User: The target is a MOSC domain-containing protein from Cystobacterineae.

Target sequence: MDTPSGTIRALLLAQERGTPMKRVPEAQAVEGRGFVGDRHGKKKPNGKRQLLLLDASSSEALRLSVGELKENVVLSGVPLESLPAGQRLALGGEVVVELTEPCVPCSKLERLRPGLLKESWGQRGQLARVLRGGTVREGDEVRLLDVNPDAPRPIRPKLP

Starting binder sequence: SKLVELQEEIFLNQKREAIAYLIQEVLDAGRKIEENNLSEEEIEAILKDLRRERKSTFESMENYYEDFKENVEEILEEEKKEKQ

A model of the two together, with the target as the first chain:
Amino acid sequence: MDTPSGTIRALLLAQERGTPMKRVPEAQAVEGRGFVGDRHGKKKPNGKRQLLLLDASSSEALRLSVGELKENVVLSGVPLESLPAGQRLALGGEVVVELTEPCVPCSKLERLRPGLLKESWGQRGQLARVLRGGTVREGDEVRLLDVNPDAPRPIRPKLP
Amino acid sequence: SKLVELQEEIFLNQKREAIAYLIQEVLDAGRKIEENNLSEEEIEAILKDLRRERKSTFESMENYYEDFKENVEEILEEEKKEKQ
Repeated sequence: MDTPSGTIRALLLAQERGTPMKRVPEAQAVEGRGFVGDRHGKKKPNGKRQLLLLDASSSEALRLSVGELKENVVLSGVPLESLPAGQRLALGGEVVVELTEPCVPCSKLERLRPGLLKESWGQRGQLARVLRGGTVREGDEVRLLDVNPDAPRPIRPKLP
Repeated sequence: SKLVELQEEIFLNQKREAIAYLIQEVLDAGRKIEENNLSEEEIEAILKDLRRERKSTFESMENYYEDFKENVEEILEEEKKEKQ
């Protein structure tokens, strides 16, 4: 009996603020920064918010297209929203990330559909930092690794 | 605007929770030290954990503020376009 594994369904880059995400067949992850070509990779290194991961089922449930939540990685087959901060994930054969905190929805979601802010609360994705760089590709396996016991507890603001 | 007000409420909630979290962590650590016969190594481990939590929380608060600024700017830009 094998440990459950997931699959990368999409990879996306945020090239410019205010423009649609660019879907790519593969991405280069850099330890401490995120994806090459993603505007977040130019920020201060070793932050908590280098990549945004989203469960494919979340976009479906919210009736949104891939990339509308500005996610870098769409995955399925792992219980992403129930995973704790500190959970490490292998993305393909080279890349390792560590979950840091849930993504908090922005009130701009109300422009897409009234009530979307509340609907997305708790399923808006998980932020992560890159522990080991490399190349990740659509279709790569996602595997759960060990949990960092020293990960800081995430802060979860209440819905306003 | 309604969306800006909601974004302000989200930001204030985030900041409030971060501050409350830090205060609680300090209080919990103080109780552990006072109520137990801890070794120097055990006390240092507690202090190391507090330093890590403080760093992480301050990073989060910096991120909350940057998100707030960016989100409000985008909201206001879109509202301006709608009036033209």

Reply: All structures and outcomes here are computed by a structural model, so they are plausible but unverified by measurement.

User: I'm worried that changing the binder with S60V might wreck binding. Should I be?

Reply: Yes, binding is predicted to worsen. Ser60, in the binder's second helix, hydrogen-bonds to the target's Lys48. Valine has no hydroxyl for that bond and only grazes the target's Arg153 and Ile155, which probably explains the loss. The starting design remains the current lead.

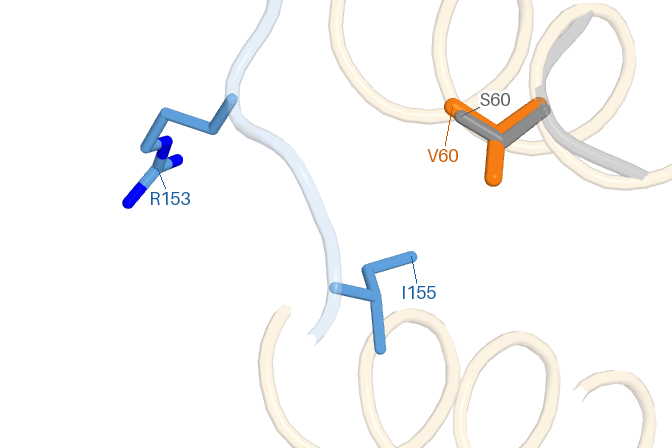
S60V is shown near the target's Arg153 and Ile155, with the old side chain gray, the new one orange and target residues blue. Dashes in these pictures mark polar contacts in a single prediction; only those that persist from model to model count as bonds in the text.

User: Say we engineer E9A into the binder. Gain, loss, or no real change?

Reply: A predicted gain. Glu9, in the first helix, rests against the target's Pro160, and alanine keeps that contact. The contacts don't explain the improvement, though a small nonpolar group may suit the proline ring better than a charge. E9A is carried forward.

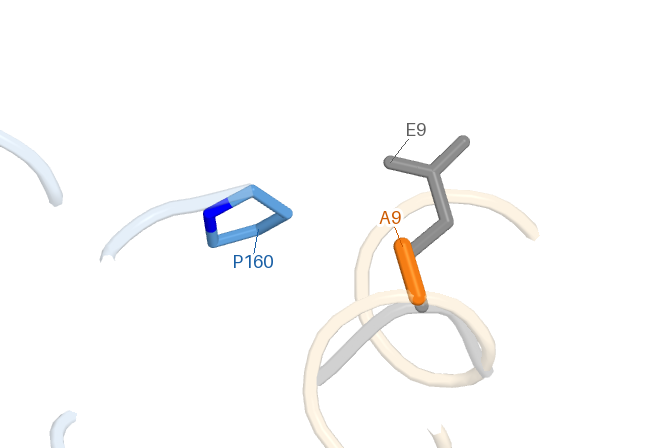
E9A is shown with the target's Pro160.

User: Estimate whether E53Q with S60T improves, impairs, or maintains binding.

Reply: The pair likely improves it. Like the glutamate, Gln53 touches the target's Pro152, but it also lies against Arg153 and hydrogen-bonds to its backbone. Thr60 keeps the bond to the target's Lys48, adds one to Glu101 and contacts Ile155, as suits a residue with both hydroxyl and methyl groups. This step can't divide the credit, and both changes stay.

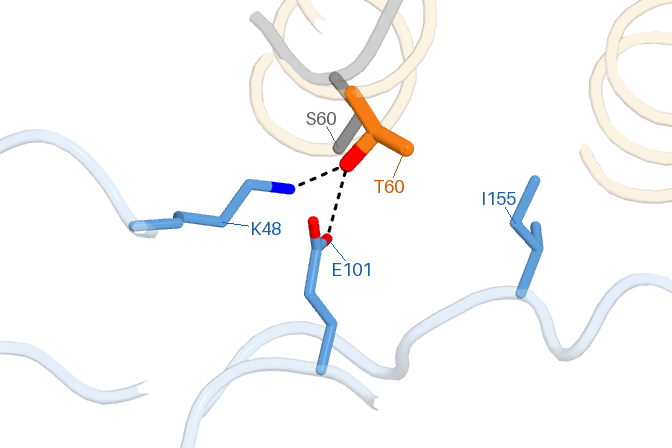
S60T is shown with the target's Lys48, Glu101 and Ile155.

User: True or false: the N13S variant would outperform the current lead.

Reply: True, it is predicted to. Asn13, in the first helix, hydrogen-bonds to the backbone of the target's Lys158 and touches Pro160. Serine keeps only the bond, while the binder's Glu17 gains contact with the target's Arg156. The shorter side chain may let this stretch settle better. N13S is kept.

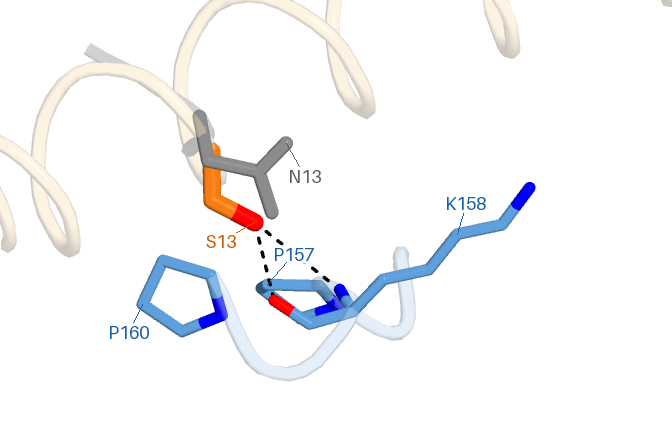
N13S is shown with the target's Pro157, Lys158 and Pro160.

User: Should I worry that Q53E might hurt binding?

Reply: Yes, binding is predicted to worsen. Glutamate still touches the target's Pro152 but loses the contact and backbone bond with Arg153. Glutamine's amide can donate a hydrogen bond where a carboxylate cannot, which suggests that Gln53 helps in its own right. It stays.

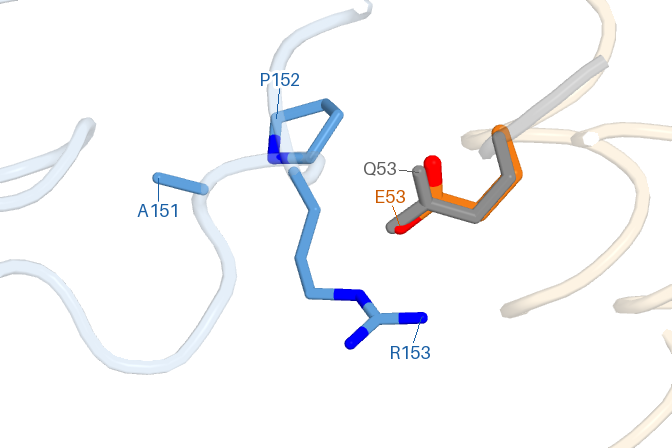
Q53E is shown with the target's Ala151, Pro152 and Arg153.

User: Say we introduce S56R. Gain, loss, or no real change?

Reply: A large predicted loss. Ser56, in the second helix, hydrogen-bonds to the target's Lys48 through both backbone and side chain. Arginine keeps only the contact with the target's Pro152, and the binder's Arg52 loses its bond to the backbone of the target's Asp150. A long, positive side chain probably fits poorly beside the lysine. Ser56 remains.

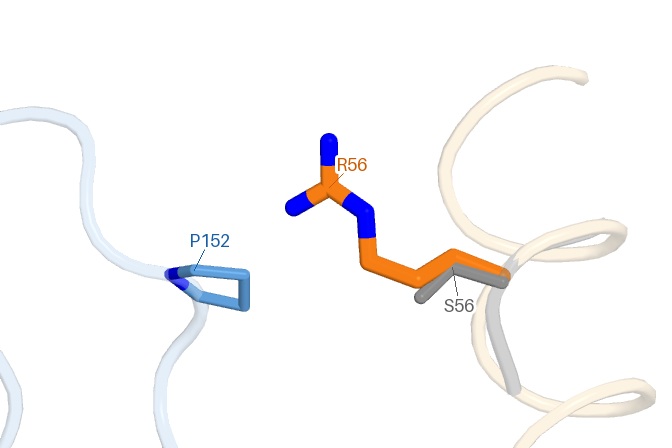
S56R is shown with the target's Pro152.

User: Estimate the effect of E59W together with D67Y.

Reply: They likely impair binding severely. In the current lead, Glu59 lies against the target's Lys48, and Asp67 forms a salt bridge with its Arg49. The variant cannot be placed reliably, so its contacts are unknown. Trading acids for bulky aromatics beside a positive loop is a plausible cause, but neither change can be singled out. Both are dropped.

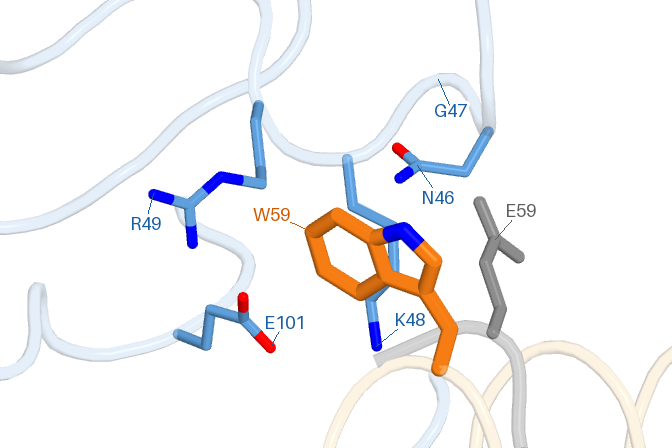
E59W is shown with the target's Asn46, Gly47, Lys48, Arg49 and Glu101.

User: True or false: a variant with I10Y and Q53V would beat the current lead.

Reply: False, it is predicted to fall far behind. Ile10 nestles among the target's Cys106, Ser107, Leu117, Trp121 and Pro160. Tyrosine retains only Cys106 and adds a bond to the backbone of Pro105, so it may be too large for this mostly nonpolar site. Val53 loses the backbone bond and just brushes the target's Pro152 and Arg153. Either change could be responsible, and neither is kept.

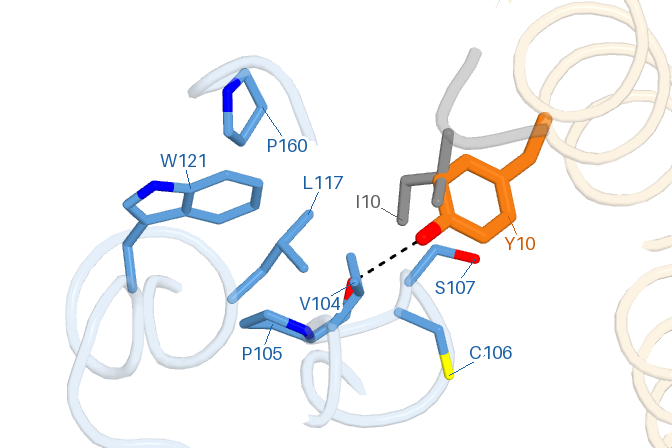
I10Y is shown with the target's Val104, Pro105, Cys106, Ser107, Leu117, Trp121 and Pro160.

User: I'm worried L3Q with A9L might wreck binding. Should I be?

Reply: Yes, the prediction is worse. Leu3 lies against the target's Glu110 and Arg111, and its backbone bonds to Ser107, while Ala9 touches the target's Pro160. Neither replacement holds a lasting contact, and the binder's Leu6 and Gln7 lose contacts too. The start of the first helix seems to loosen, though the blame can't be divided. The current lead stands.

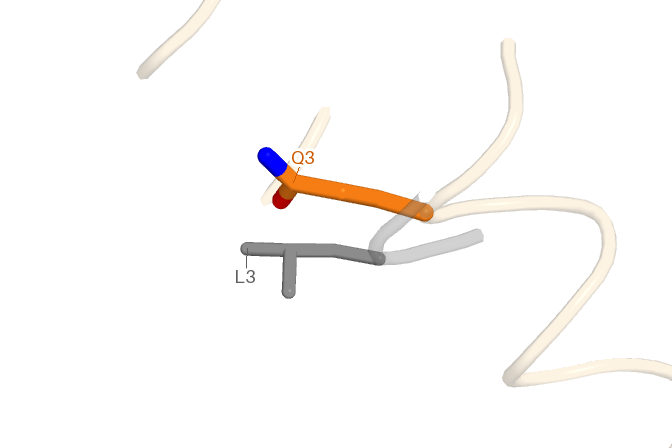
L3Q is shown, with no target residue near enough to draw.

User: Say we make E78Q and E79Q. Gain, loss, or no real change?

Reply: No real change is predicted. Late in the second helix, Glu78 leans on the target's Arg111 and Glu79 only skims it. The glutamines do the same, suggesting that these charges matter little. The glutamates stay.

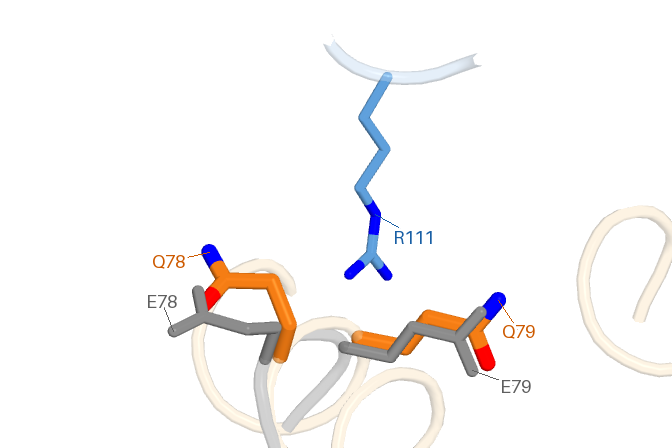
E78Q and E79Q are shown with the target's Arg111.

User: Estimate whether Q53D with T60N improves, impairs, or maintains binding.

Reply: They likely impair it greatly. Asp53, shorter than glutamine and unable to donate its bond, loses the target's Pro152 and Arg153. Asn60 still bonds to the target's Lys48 but gives up Glu101 and Ile155. Both losses may contribute, and both changes are discarded.

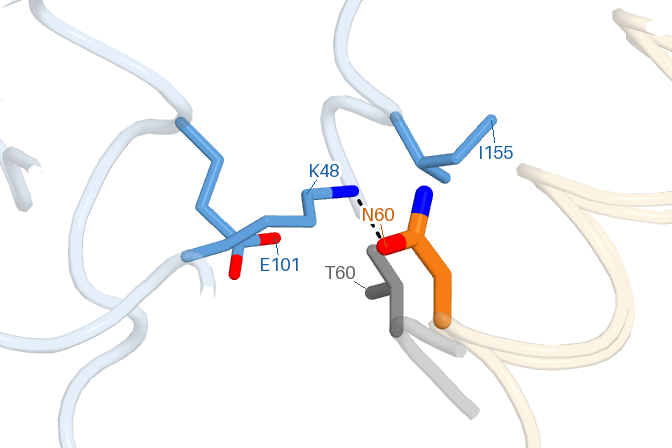
T60N is shown with the target's Lys48, Glu101 and Ile155.

User: True or false: L3E would outperform the current lead.

Reply: False, it is predicted to underperform. Glutamate might seem a partner for the target's Arg111, yet it holds none of leucine's contacts, and the binder's Leu6 and Gln7 again lose contacts. This echoes the glutamine variant and suggests that a nonpolar residue helps seat this end of the helix. Leu3 stays.

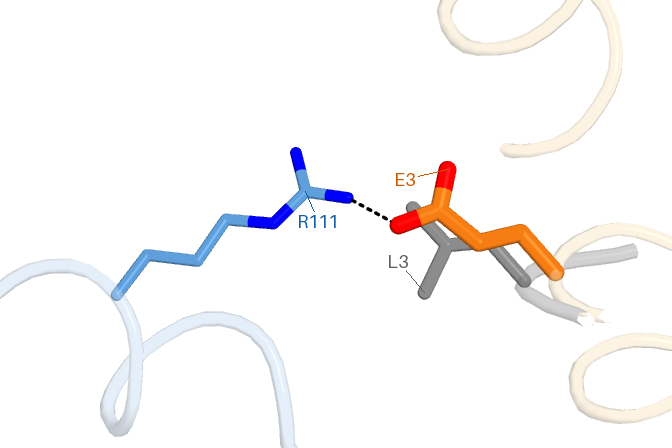
L3E is shown with the target's Arg111.

User: Should I worry about E73I?

Reply: No, it seems to leave predicted binding alone. Glu73, in the second helix, forms a salt bridge with the target's Arg17 in the starting design, but has no persistent target contact in the current lead. Isoleucine has none either, so little appears to be at stake. The change is not kept.

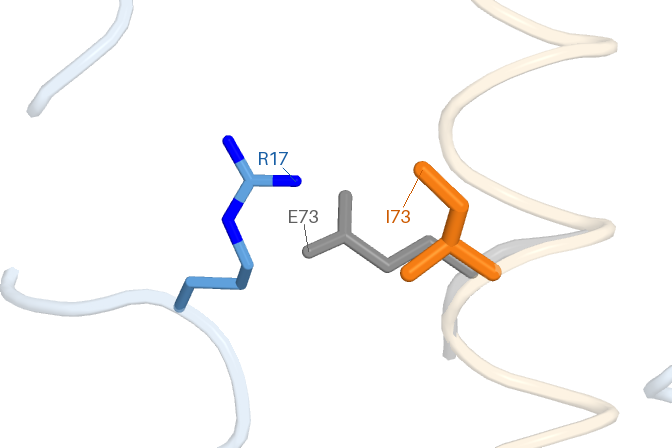
E73I is shown with the target's Arg17.

User: Say we engineer in A18G and Y21L. Gain, loss, or no real change?

Reply: A predicted gain. In the first helix, Gly18 gives up most of alanine's contact with the target's Ile155. Leu21 loses tyrosine's bond to the backbone of the target's Arg153, but lies against both that residue and Ile155. The binder's Thr57 now reaches Ile155 too. Smaller side chains may allow a snugger fit, though neither change is tested alone. Both are carried forward.

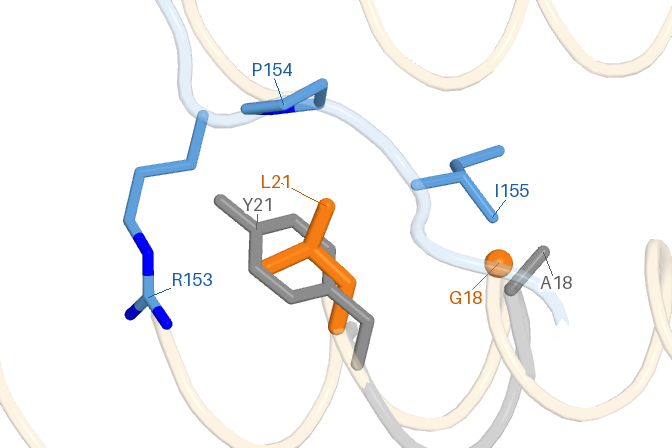
Y21L and A18G are shown with the target's Arg153, Pro154 and Ile155.

User: Estimate the effect of E59D with E74R.

Reply: They likely maintain binding. The shorter Asp59 has only a glancing contact with the target's Lys48, where glutamate lay against it. Arg74 replaces salt bridges to the target's Arg17 and Lys108 with like charges close together. That looks unfavorable, and the contacts don't explain the tie. Neither change is kept.

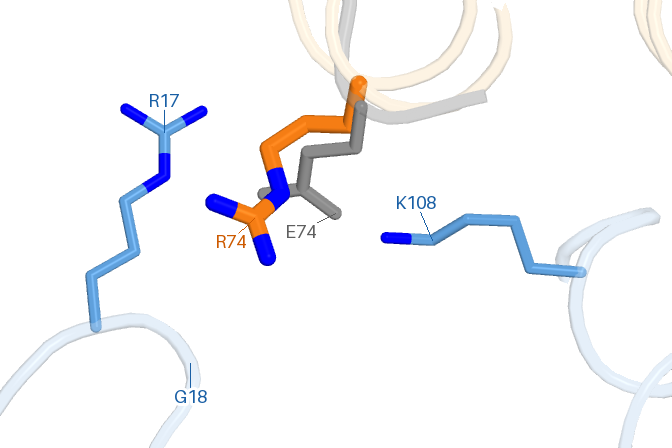
E74R is shown with the target's Arg17, Gly18 and Lys108.

User: Which design is best overall, and what does this target want?

Reply: The best carries E9A, N13S, A18G, Y21L, E53Q and S60T. It is predicted to bind far better than the start, with a confidently modelled interface.

Final sequence: SKLVELQEAIFLSQKREGIALLIQEVLDAGRKIEENNLSEEEIEAILKDLRRQRKSTFETMENYYEDFKENVEEILEEEKKEKQ

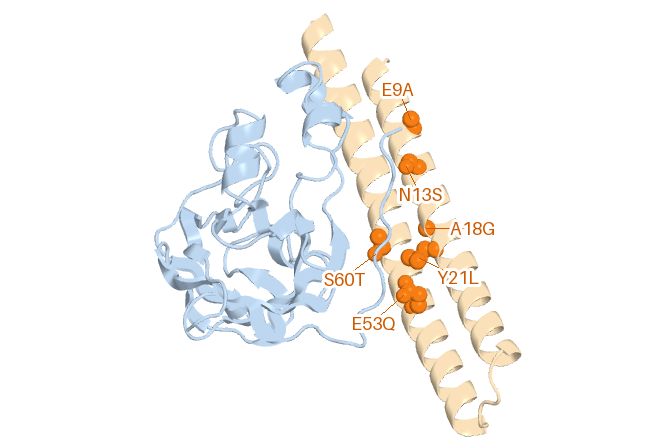
The final complex has the target in pale blue, the binder in pale orange and the changed side chains as orange spheres.

In the binder's first helix, the predictions favor nonpolar Leu3 against the target's Glu110 and Arg111, and apparently Ile10 in the site around Leu117 and Trp121. They favor small residues, Ala9 and Ser13, along the target's tail, and Gly18 paired with Leu21 near its Ile155.

In the second helix, they favor a hydrogen-bond donor, Gln53, for the backbone of the target's Arg153, and small hydroxyl-bearing residues, Ser56 and Thr60, for its Lys48. The binder's Asp67 pairs with the target's Arg49, though it is never tested alone. Charges at binder positions 73, 74, 78 and 79 seem less important.

The predictions argue against polar residues at binder position 3, acids at 53, arginine at 56 and valine at 60. Evidence from paired changes also cautions against bulky aromatics at 10, 59 and 67.